# A Nanobody Interface on a Helix, Its Flanking Strands and a Glycine-Bearing Loop

## The chemical problem of the site

The target was the multi-ubiquitin domain-containing protein from Bacteria, possibly only one domain of it. The site considered here set unlike chemistries side by side. A helix offered an acid and an amide next to small aliphatic side chains, strands added aromatic rings, and a nearby loop exposed its backbone. A binder therefore had to cover greasy surface while giving the polar groups around it suitable partners.

Target sequence: MVVNGREKTVPKGEYSFDQIVALAFDPVPTGNNIVFTITYRGGHGHKPEGILVEGESVKVKDGMIFNVKATDKS

The binder was a nanobody of 121 residues, numbered sequentially along the chain, and it contacted targets through three loops, CDR1 to CDR3.

Starting binder sequence: EVQLVESGGGLVQPGGSLRLSCAASGRYESIVAMGWFRQAPGKGRELVASIILVTGSTYYPDSVEGRFTISRDNAKRMVYLQMNSLRAEDTAVYYCAASNSLRFRPDNTYWGQGTQVTVSS

Co-folded model of the target and the binder:
Amino acid sequence: MVVNGREKTVPKGEYSFDQIVALAFDPVPTGNNIVFTITYRGGHGHKPEGILVEGESVKVKDGMIFNVKATDKS
Amino acid sequence: EVQLVESGGGLVQPGGSLRLSCAASGRYESIVAMGWFRQAPGKGRELVASIILVTGSTYYPDSVEGRFTISRDNAKRMVYLQMNSLRAEDTAVYYCAASNSLRFRPDNTYWGQGTQVTVSS
């Protein structure tokens, strides 16, 4: 899978919002006002593109592309 | 539901080394971060090492940086803490912790029973 333009080799399976954030950033931005937004494309057939929100998970397969944005909302 | 069992604690001399192990069972796939906390007599629990399981990214506070190393073996569902250059102030009960989020919060953290580490001169 690709996360923020970088190839990531991970086992196939279901990944939570927080796990995708951890793949996108090293270190992960911390702070009470940090908000993450996740979009993806190349997903499974009935939902090939979308937004991943907190508390959700997505099935990851080969060729999926994730974009993760960190926003500081003071 | 994740169950954590620590092992490897004991008595060591100052300057010595000790390796702690944490075996995880249950819903390991949902765990985002694992770490080690310690609690010295008369003090609260403090984080001494953490690791993000999916990436292997680690964090250490200044008090242990350069001396302690956290690692994981996801295939074995194990997390380890290598403690080097031990000092008397490292004496504490060490707890393995697991969280299903990026932070260890009281409402989302699973704890082991703890293992005693004693550094005695």
């Amino acid at each position: 899978m690709v996360v923020n333009g970088r190839e990531k080799t991970v086992p196939k399976g279901e990944y939570s919002f927080d796990q995708i954030v951890a793949l996108a950033f090293d270190p992960v931005p911390t702070g009470n006002n940090i908000v993450f937004t996740i979009t993806y494309r190349g997903g499974h057939g009935h939902k090939p593109e979308g937004i991943l929100v907190e508390g959700e998970s997505v099935k990851v397969k080969d060729g999926m592309i994730f974009n993760v944005k960190a926003t500081d909302k003071s | 539901e994740v169950q954590l069992v620590e092992s490897g604690g004991g008595l060591v001399q100052p300057g010595g080394s000790l390796r702690l192990s944490c075996a995880a069972s249950g819903r390991y796939e949902s765990i985002v971060a694992m770490g080690w906390f310690r609690q010295a007599p008369g003090k609260g629990r403090e984080l001494v090492a953490s690791i993000i399981l999916v990436t292997g990214s680690t964090y250490y506070p200044d008090s242990v940086e350069g001396r302690f190393t956290i690692s994981r073996d996801n295939a074995k569902r194990m997390v380890y803490l290598q403690m080097n250059s031990l000092r008397a102030e490292d004496t504490a009960v060490y707890y393995c912790a697991a969280s299903n989020s990026l932070r260890f919060r009281p409402d989302n953290t699973y704890w082991g029973q703890g293992t005693q580490v004693t550094v005695s001169s």

Both the structures and the outcomes reported here were computed, not measured. Each mutant was compared with the template, meaning the most favorable design up to that point. The starting design had no reliable predicted placement on the target, so its contacts could not be assigned.

## CDR1 and CDR2 against the helix and strand

The first mutant carried E29R/I52Y, one swap in CDR1 and one in CDR2. Neither Glu29 nor Ile52 had a dependable contact to lose. The predicted affinity class for E29R/I52Y was improved, and both swaps entered the template. The side chain of binder Arg29 now hydrogen-bonded to the backbone of target Glu14 and to target Gln19, and lay against target Tyr15, while its own backbone also hydrogen-bonded to Gln19. Binder Tyr52 covered target Ala22 and Val28. Arginine's charge probably suited the neighborhood of acidic Glu14, but the two swaps were not separated.

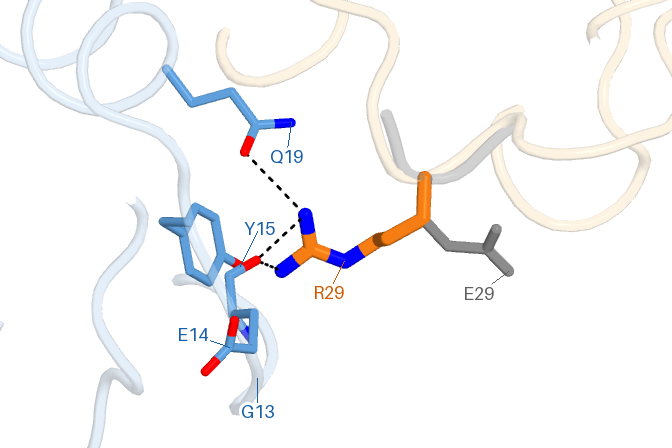
Close-up of E29R, with the old side chain in gray, the new one in orange and target residues Gly13, Glu14, Tyr15 and Gln19 in blue. Here and below, any dashes link polar atoms that lie close in one sampled model; the description keeps to bonds found in a majority of the models.

The next mutant carried S101Y in CDR3, where the binder's Ser101 made only slight contact with target Asp18. The binder bearing S101Y was predicted to stick to the target far worse than the template, which was kept. No dependable placement emerged, so the new tyrosine's contacts remained unknown. The likeliest reason was size, since a bulky ring replaced a very small side chain.

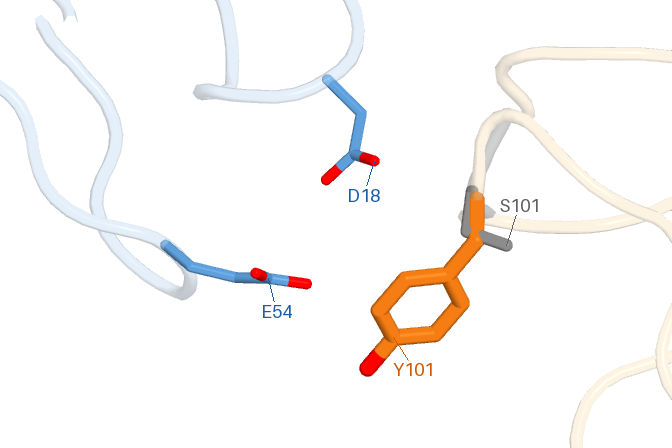
Close-up of S101Y with target residues Asp18 and Glu54.

R29S/V54W followed. Arg29 held the Glu14, Tyr15 and Gln19 contacts described above, and the binder's Val54, in CDR2, rested on target Ala22 and Leu23. Carrying R29S/V54W, the binder was predicted to form an interaction far weaker than the template's, and neither swap was kept. The model gave no trustworthy contacts for either new residue. Serine was too short to replace arginine's reach and tryptophan was much larger than valine; either change could have contributed.

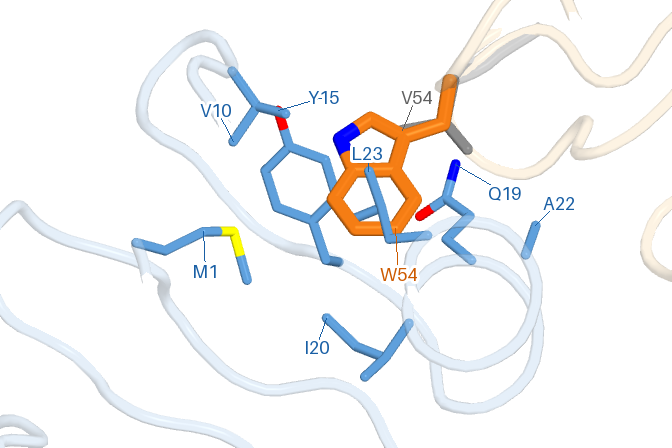
Close-up of V54W, laid onto the earlier design's pose, with target residues including Tyr15, Gln19, Ala22 and Leu23.

## Position 102 of CDR3 and its neighbors

L102I exchanged one aliphatic side chain for its isomer. The binder's Leu102 hydrogen-bonded through its backbone to target Asp18 and lay against Asp18, Val21, Ala22, Val28 and Phe36. Following L102I, the binder was expected to bind the target more tightly, and the swap joined the template. Ile102 kept all of these contacts except Ala22, while the side chain of binder Arg103 gained a hydrogen bond to the backbone of target Gly31. That added bond may have helped, though the contact changes were small.

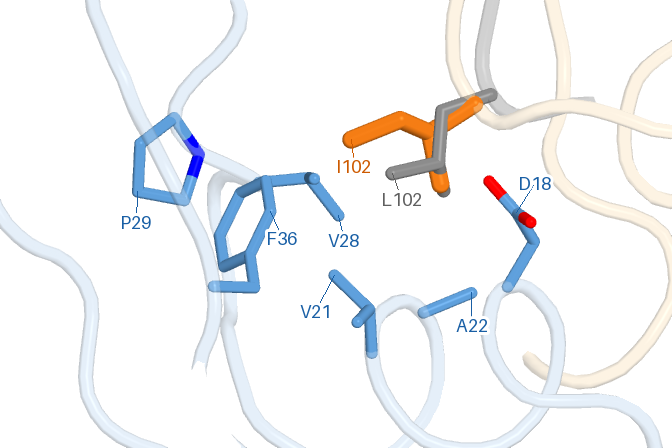
Close-up of L102I with target residues Asp18, Val21, Ala22, Val28, Pro29 and Phe36.

R29E/I102L changed both loops at once. Arg29 still bridged target Glu14, Tyr15 and Gln19, and Ile102 still sat among Asp18, Val21, Val28 and Phe36. The predicted affinity class for R29E/I102L was severely compromised, and the template stood. No contacts could be assigned to the mutant. Glutamate placed a negative charge near acidic Glu14, a plausible source of repulsion, but the pairing left its share of the loss unknown.

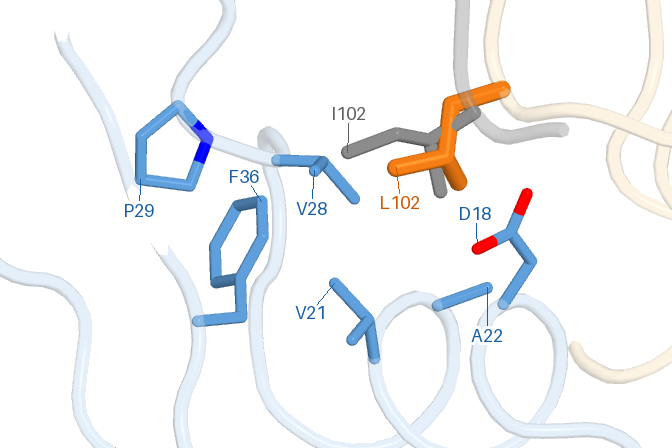
Close-up of I102L with target residues Asp18, Val21, Ala22, Val28, Pro29 and Phe36.

In R29L/N100P, the first swap again replaced the arginine that engaged Glu14, Tyr15 and Gln19, and the second replaced a CDR3 asparagine that only grazed target Asp18. The binder bearing R29L/N100P was predicted to stick to the target far worse than the template, so both swaps were dropped. Its position on the target was too uncertain to read contacts. Leucine lacks a polar side-chain group to replace arginine's hydrogen bonds, which may have mattered, although proline's effect was not isolated.

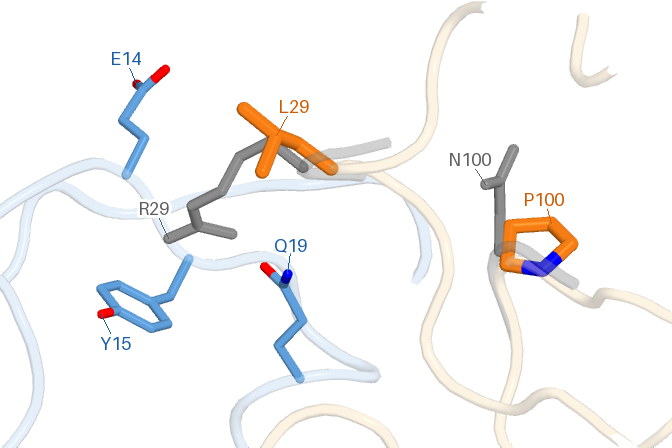
Close-up of R29L and N100P with target residues Glu14, Tyr15 and Gln19.

## The aromatic patch of CDR2 and the CDR1 edge

Y52D acted alone in CDR2, at the tyrosine covering target Ala22 and Val28. Carrying Y52D, the binder was predicted to form an interaction far weaker than the template's, and Tyr52 was retained. Asp52 had no reliably modelled contacts. The probable reason was polarity: a small charged group replaced a broad aromatic one facing two hydrophobic side chains.

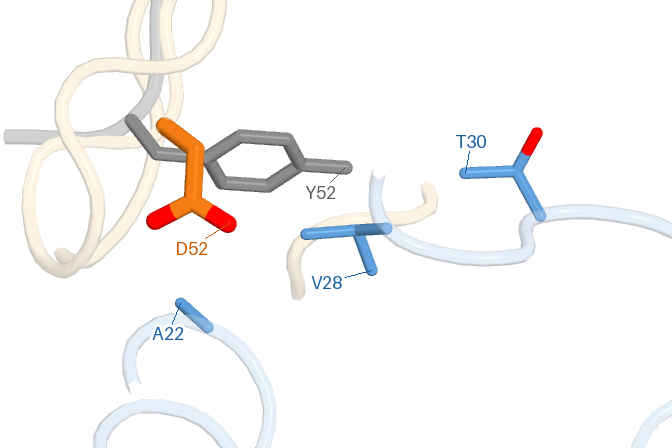
Close-up of Y52D, laid onto the earlier design's pose, with target residues Ala22, Val28 and Thr30.

R29Y/I31N altered two CDR1 positions. Arg29 made its usual contacts with target Glu14, Tyr15 and Gln19, whereas Ile31 lightly brushed Gln19. Following R29Y/I31N, the binder was expected to bind the target far less tightly, and the template was unchanged. The prediction did not settle on a pose from which new contacts could be read. Loss of arginine's positive charge offered one possible reason, but the effect of Asn31 could not be separated.

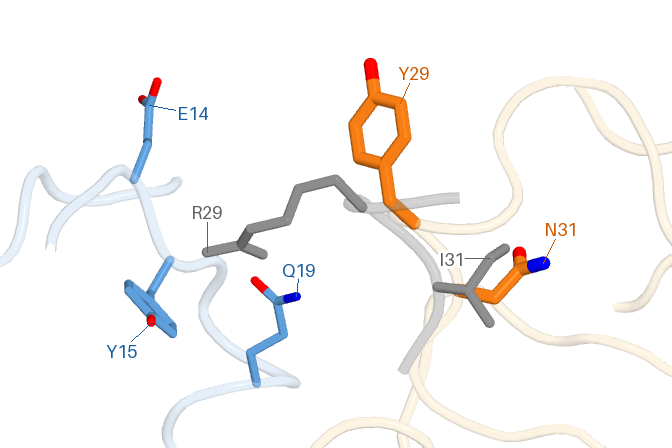
Close-up of R29Y and I31N with target residues Glu14, Tyr15 and Gln19.

R29Q/I102P joined a CDR1 swap to one in CDR3. It replaced the arginine at Glu14, Tyr15 and Gln19, and the isoleucine whose backbone bonded to target Asp18 while its side chain met Val21, Val28 and Phe36. The predicted affinity class for R29Q/I102P was severely compromised, and neither swap was carried forward. No new contacts could be trusted. Proline's constrained backbone may have suited position 102 poorly, but glutamine's contribution remained open.

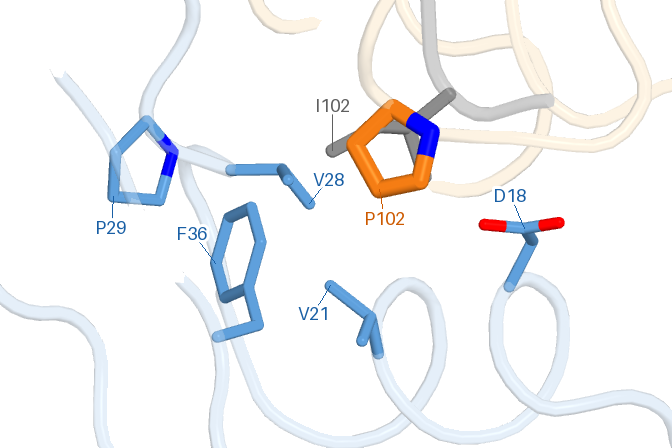
Close-up of I102P with target residues Asp18, Val21, Val28, Pro29 and Phe36.

R29E/V32A again replaced the arginine contacting Glu14, Tyr15 and Gln19, this time together with a CDR1 valine that lay against target Asp18. The binder bearing R29E/V32A was predicted to stick to the target far worse than the template, which remained in place. Contacts for the two new residues were not resolved. Reversed charge at position 29 and a smaller side chain at position 32 were both possible causes.

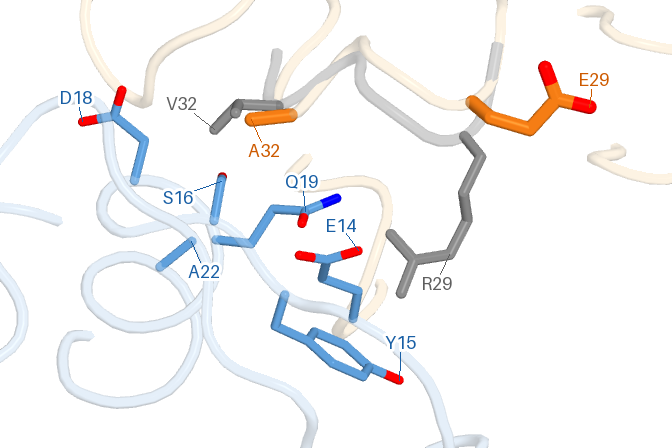
Close-up of R29E and V32A with target residues including Glu14, Tyr15, Asp18 and Gln19.

## The Thr30–Gly31 loop and CDR2 position 54

R103Y addressed the far end of the CDR3 contact. The side chain of binder Arg103 hydrogen-bonded to the backbones of target Thr30 and Gly31 and also rested on Thr30. Carrying R103Y, the binder was predicted to form an interaction far weaker than the template's, and the arginine was kept. Tyr103 could not be placed with confidence. Its rigid aromatic bulk may have fitted the loop poorly.

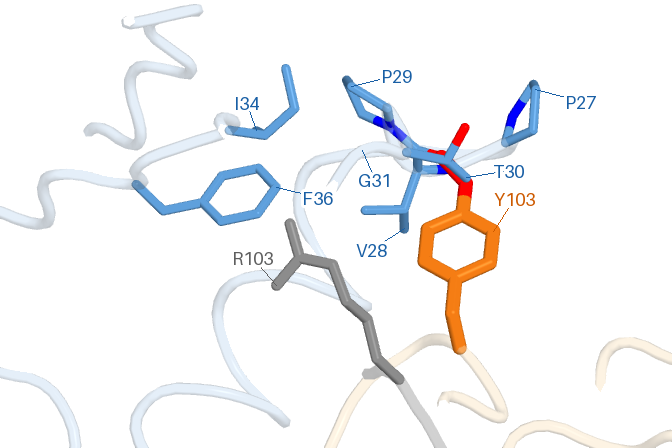
Close-up of R103Y with target residues including Val28, Thr30, Gly31 and Phe36.

V54L/N100F paired a CDR2 swap with one in CDR3. Val54 touched target Gln19, Ala22 and Leu23, while Asn100 had only marginal contact with Asp18. Following V54L/N100F, the binder was expected to bind the target more tightly, and both swaps entered the template. Leu54 reached Tyr15 as well as Gln19 and Leu23 but gave up Ala22, which binder Tyr52 also ceased to touch. Phe100 still made only marginal contact with Asp18. Leucine's larger aliphatic side chain may have helped, but the pair did not show which swap mattered.

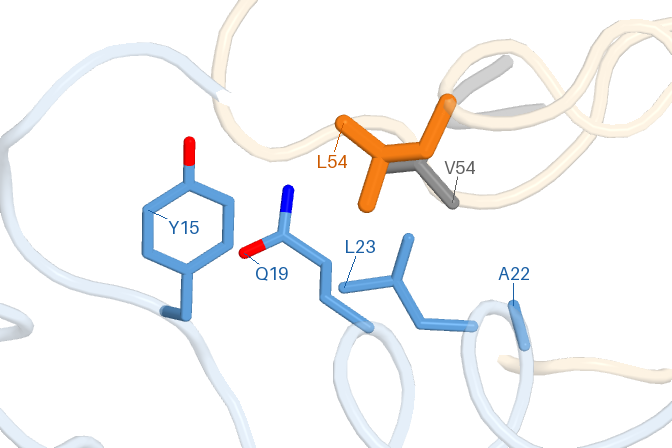
Close-up of V54L with target residues Tyr15, Gln19, Ala22 and Leu23.

L54F then tested an aromatic ring at the same CDR2 position, where Leu54 met target Tyr15, Gln19 and Leu23. The predicted affinity class for L54F was severely compromised, and Leu54 remained. Phe54 nevertheless met the same three residues, and binder Val32 gained contact with Gln19. The listed contacts did not explain the size of this loss.

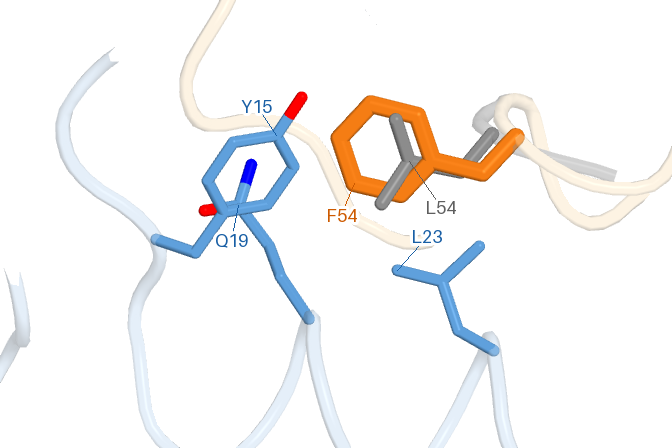
Close-up of L54F with target residues Tyr15, Gln19 and Leu23.

## Polar contacts at the two ends of the interface

R29G/R103G removed two long side chains. Arg29 hydrogen-bonded through its side chain to the Glu14 backbone, Tyr15 and Gln19, and Arg103 held the Thr30–Gly31 loop. The binder bearing R29G/R103G was predicted to stick to the target worse than the template, and both arginines stayed. Gly29 kept only its backbone hydrogen bond to Gln19, and Gly103 had no lasting contact. Binder Tyr52 and Ile102 gained Ala22, but Ile102 lost Phe36 and Ser101 lost a hydrogen bond to Asp18. Missing side-chain contacts probably contributed, without showing which arginine counted more.

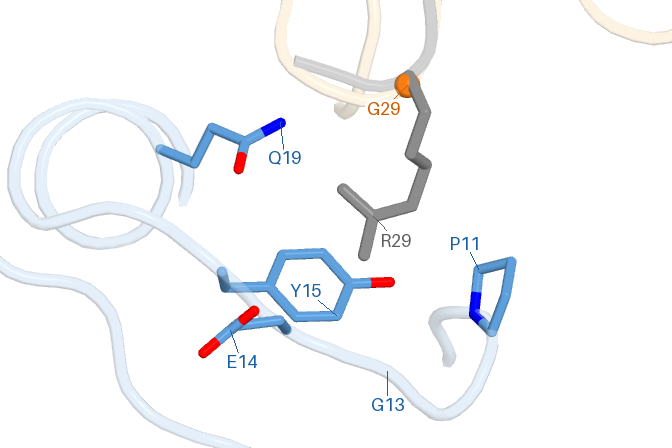
Close-up of R29G with target residues including Gly13, Glu14, Tyr15 and Gln19.

R103T changed the loop-facing arginine alone, again at the backbones of target Thr30 and Gly31. Carrying R103T, the binder was predicted to form an interaction that about matched the template's, and the swap was not carried forward. Thr103 still lay against Thr30 but made neither hydrogen bond. Those bonds therefore seemed dispensable in the model, perhaps because the remaining contact sufficed.

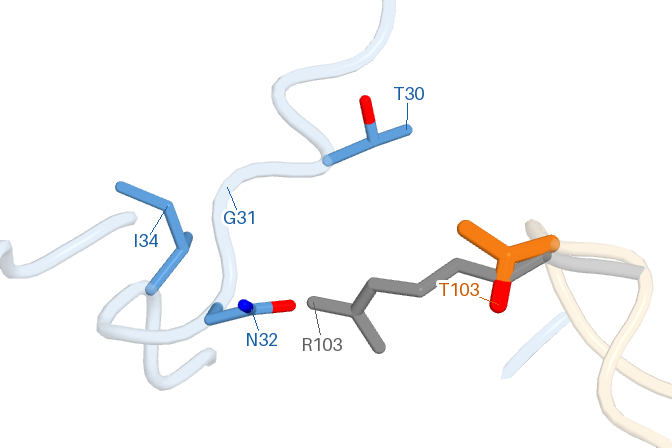
Close-up of R103T with target residues Thr30, Gly31, Asn32 and Ile34.

T55S/S57R modified the end of CDR2. The binder's Thr55 lay against target Leu23, and its Ser57 hydrogen-bonded to target Asp26. Following T55S/S57R, the binder was expected to bind the target less tightly, and the template persisted. Arg57 formed a salt bridge with Asp26, but Ser55 lost Leu23 and only skimmed Ala22, which Tyr52 regained. Serine's smaller side chain may have cost hydrophobic contact; in any case, the added charge pairing did not rescue the pair.

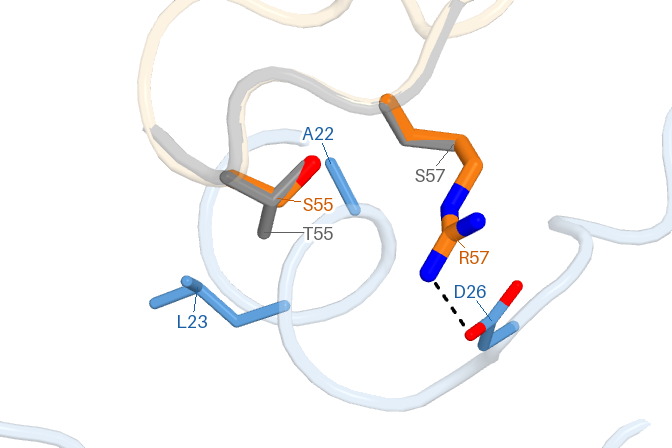
Close-up of S57R and T55S with target residues Ala22, Leu23 and Asp26.

## The CDR1 rim and the center of CDR3

S30R/A33R placed two arginines in CDR1. Ser30 had touched target Gln19 only faintly, and Ala33 had no stable target contact. The predicted affinity class for S30R/A33R was improved, and both swaps entered the template. Arg30 hydrogen-bonded to the target's Ser57, Arg33 came just within reach of Thr30, and binder Val32 gained contact with Gln19. The longer, polar Arg30 probably helped by reaching Ser57, though Arg33's share was not isolated.

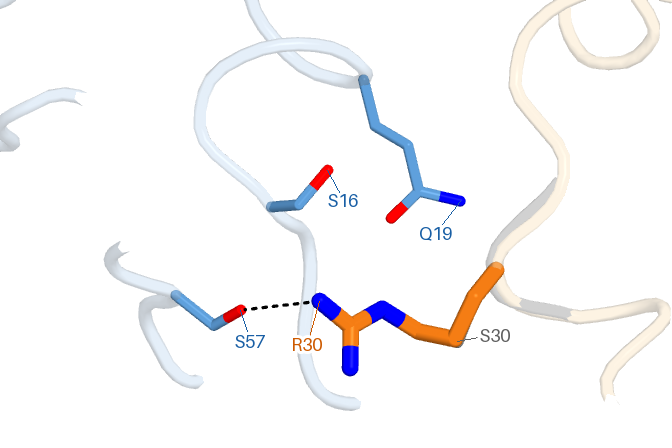
Close-up of S30R with target residues Ser16, Gln19 and Ser57.

R29M/I102Y altered the arginine at Glu14, Tyr15 and Gln19 together with the isoleucine set among Asp18, Val21, Val28 and Phe36. The binder bearing R29M/I102Y was predicted to stick to the target far worse than the template, and neither swap was adopted. Met29 kept only the backbone hydrogen bond to Gln19. Tyr102 still met the same four residues but lost its backbone hydrogen bond to Asp18. The lost polar contacts were a likely factor, with the two swaps' shares unresolved.

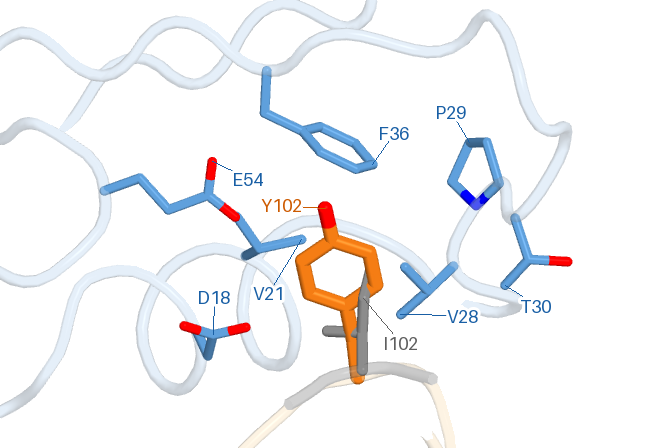
Close-up of I102Y with target residues including Asp18, Val21, Val28 and Phe36.

## The assembled interface

The strongest predicted design was thus the template left by S30R/A33R. It also carried E29R, I52Y, V54L, N100F and L102I, and it ranked far better than the starting binder. Its modelled interface was only moderately confident.

Final binder sequence: EVQLVESGGGLVQPGGSLRLSCAASGRYRRIVRMGWFRQAPGKGRELVASIYLLTGSTYYPDSVEGRFTISRDNAKRMVYLQMNSLRAEDTAVYYCAASFSIRFRPDNTYWGQGTQVTVSS

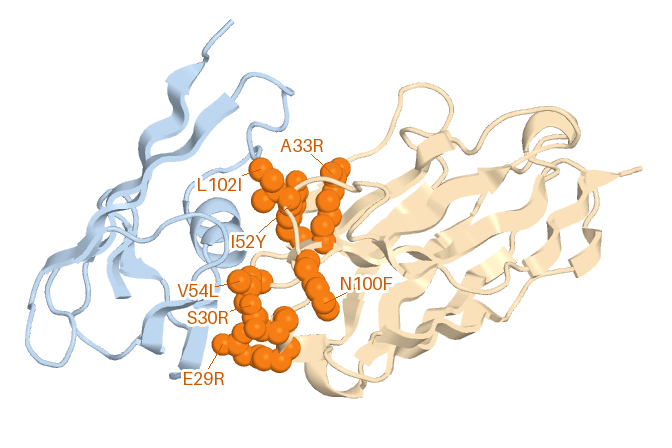
The whole final complex, with the target in pale blue, the binder in pale orange and the side chains that differ from the start shown as orange spheres.

## What this target wants from a binder

The predictions favored a greasy center with polar contacts around it. At the center, position 102 favored isoleucine, which met target Val21, Val28 and Phe36 while its backbone bonded to Asp18. Isoleucine over leucine was supported by a swap made alone; proline and tyrosine there fared badly, but only alongside changes at position 29. Position 52 favored an aromatic side chain over aspartate beside Val28. Position 54 favored a mid-sized aliphatic one: leucine arrived in a favorable pair, and phenylalanine alone was strongly disfavored for reasons the contacts did not reveal.

At the strand edge, arginine at position 29 recurred in every favorable template, engaging Glu14, Tyr15 and Gln19. Every replacement there came with a second swap, so its importance was likely but unproven even within the model. Arg30 appeared useful for reaching the target's Ser57, again with a partner swap.

Near Asp18, position 101 favored small serine over tyrosine. At the Thr30–Gly31 loop, position 103 tolerated arginine or threonine but not tyrosine, so its hydrogen bonds seemed less important than avoiding an ill-suited ring. At the end of CDR2, the predictions favored keeping Thr55 and Ser57 together, with Leu23 and Asp26 as their partners. The broader caution was that added bulk, or even a new salt bridge, did not by itself predict a better binder.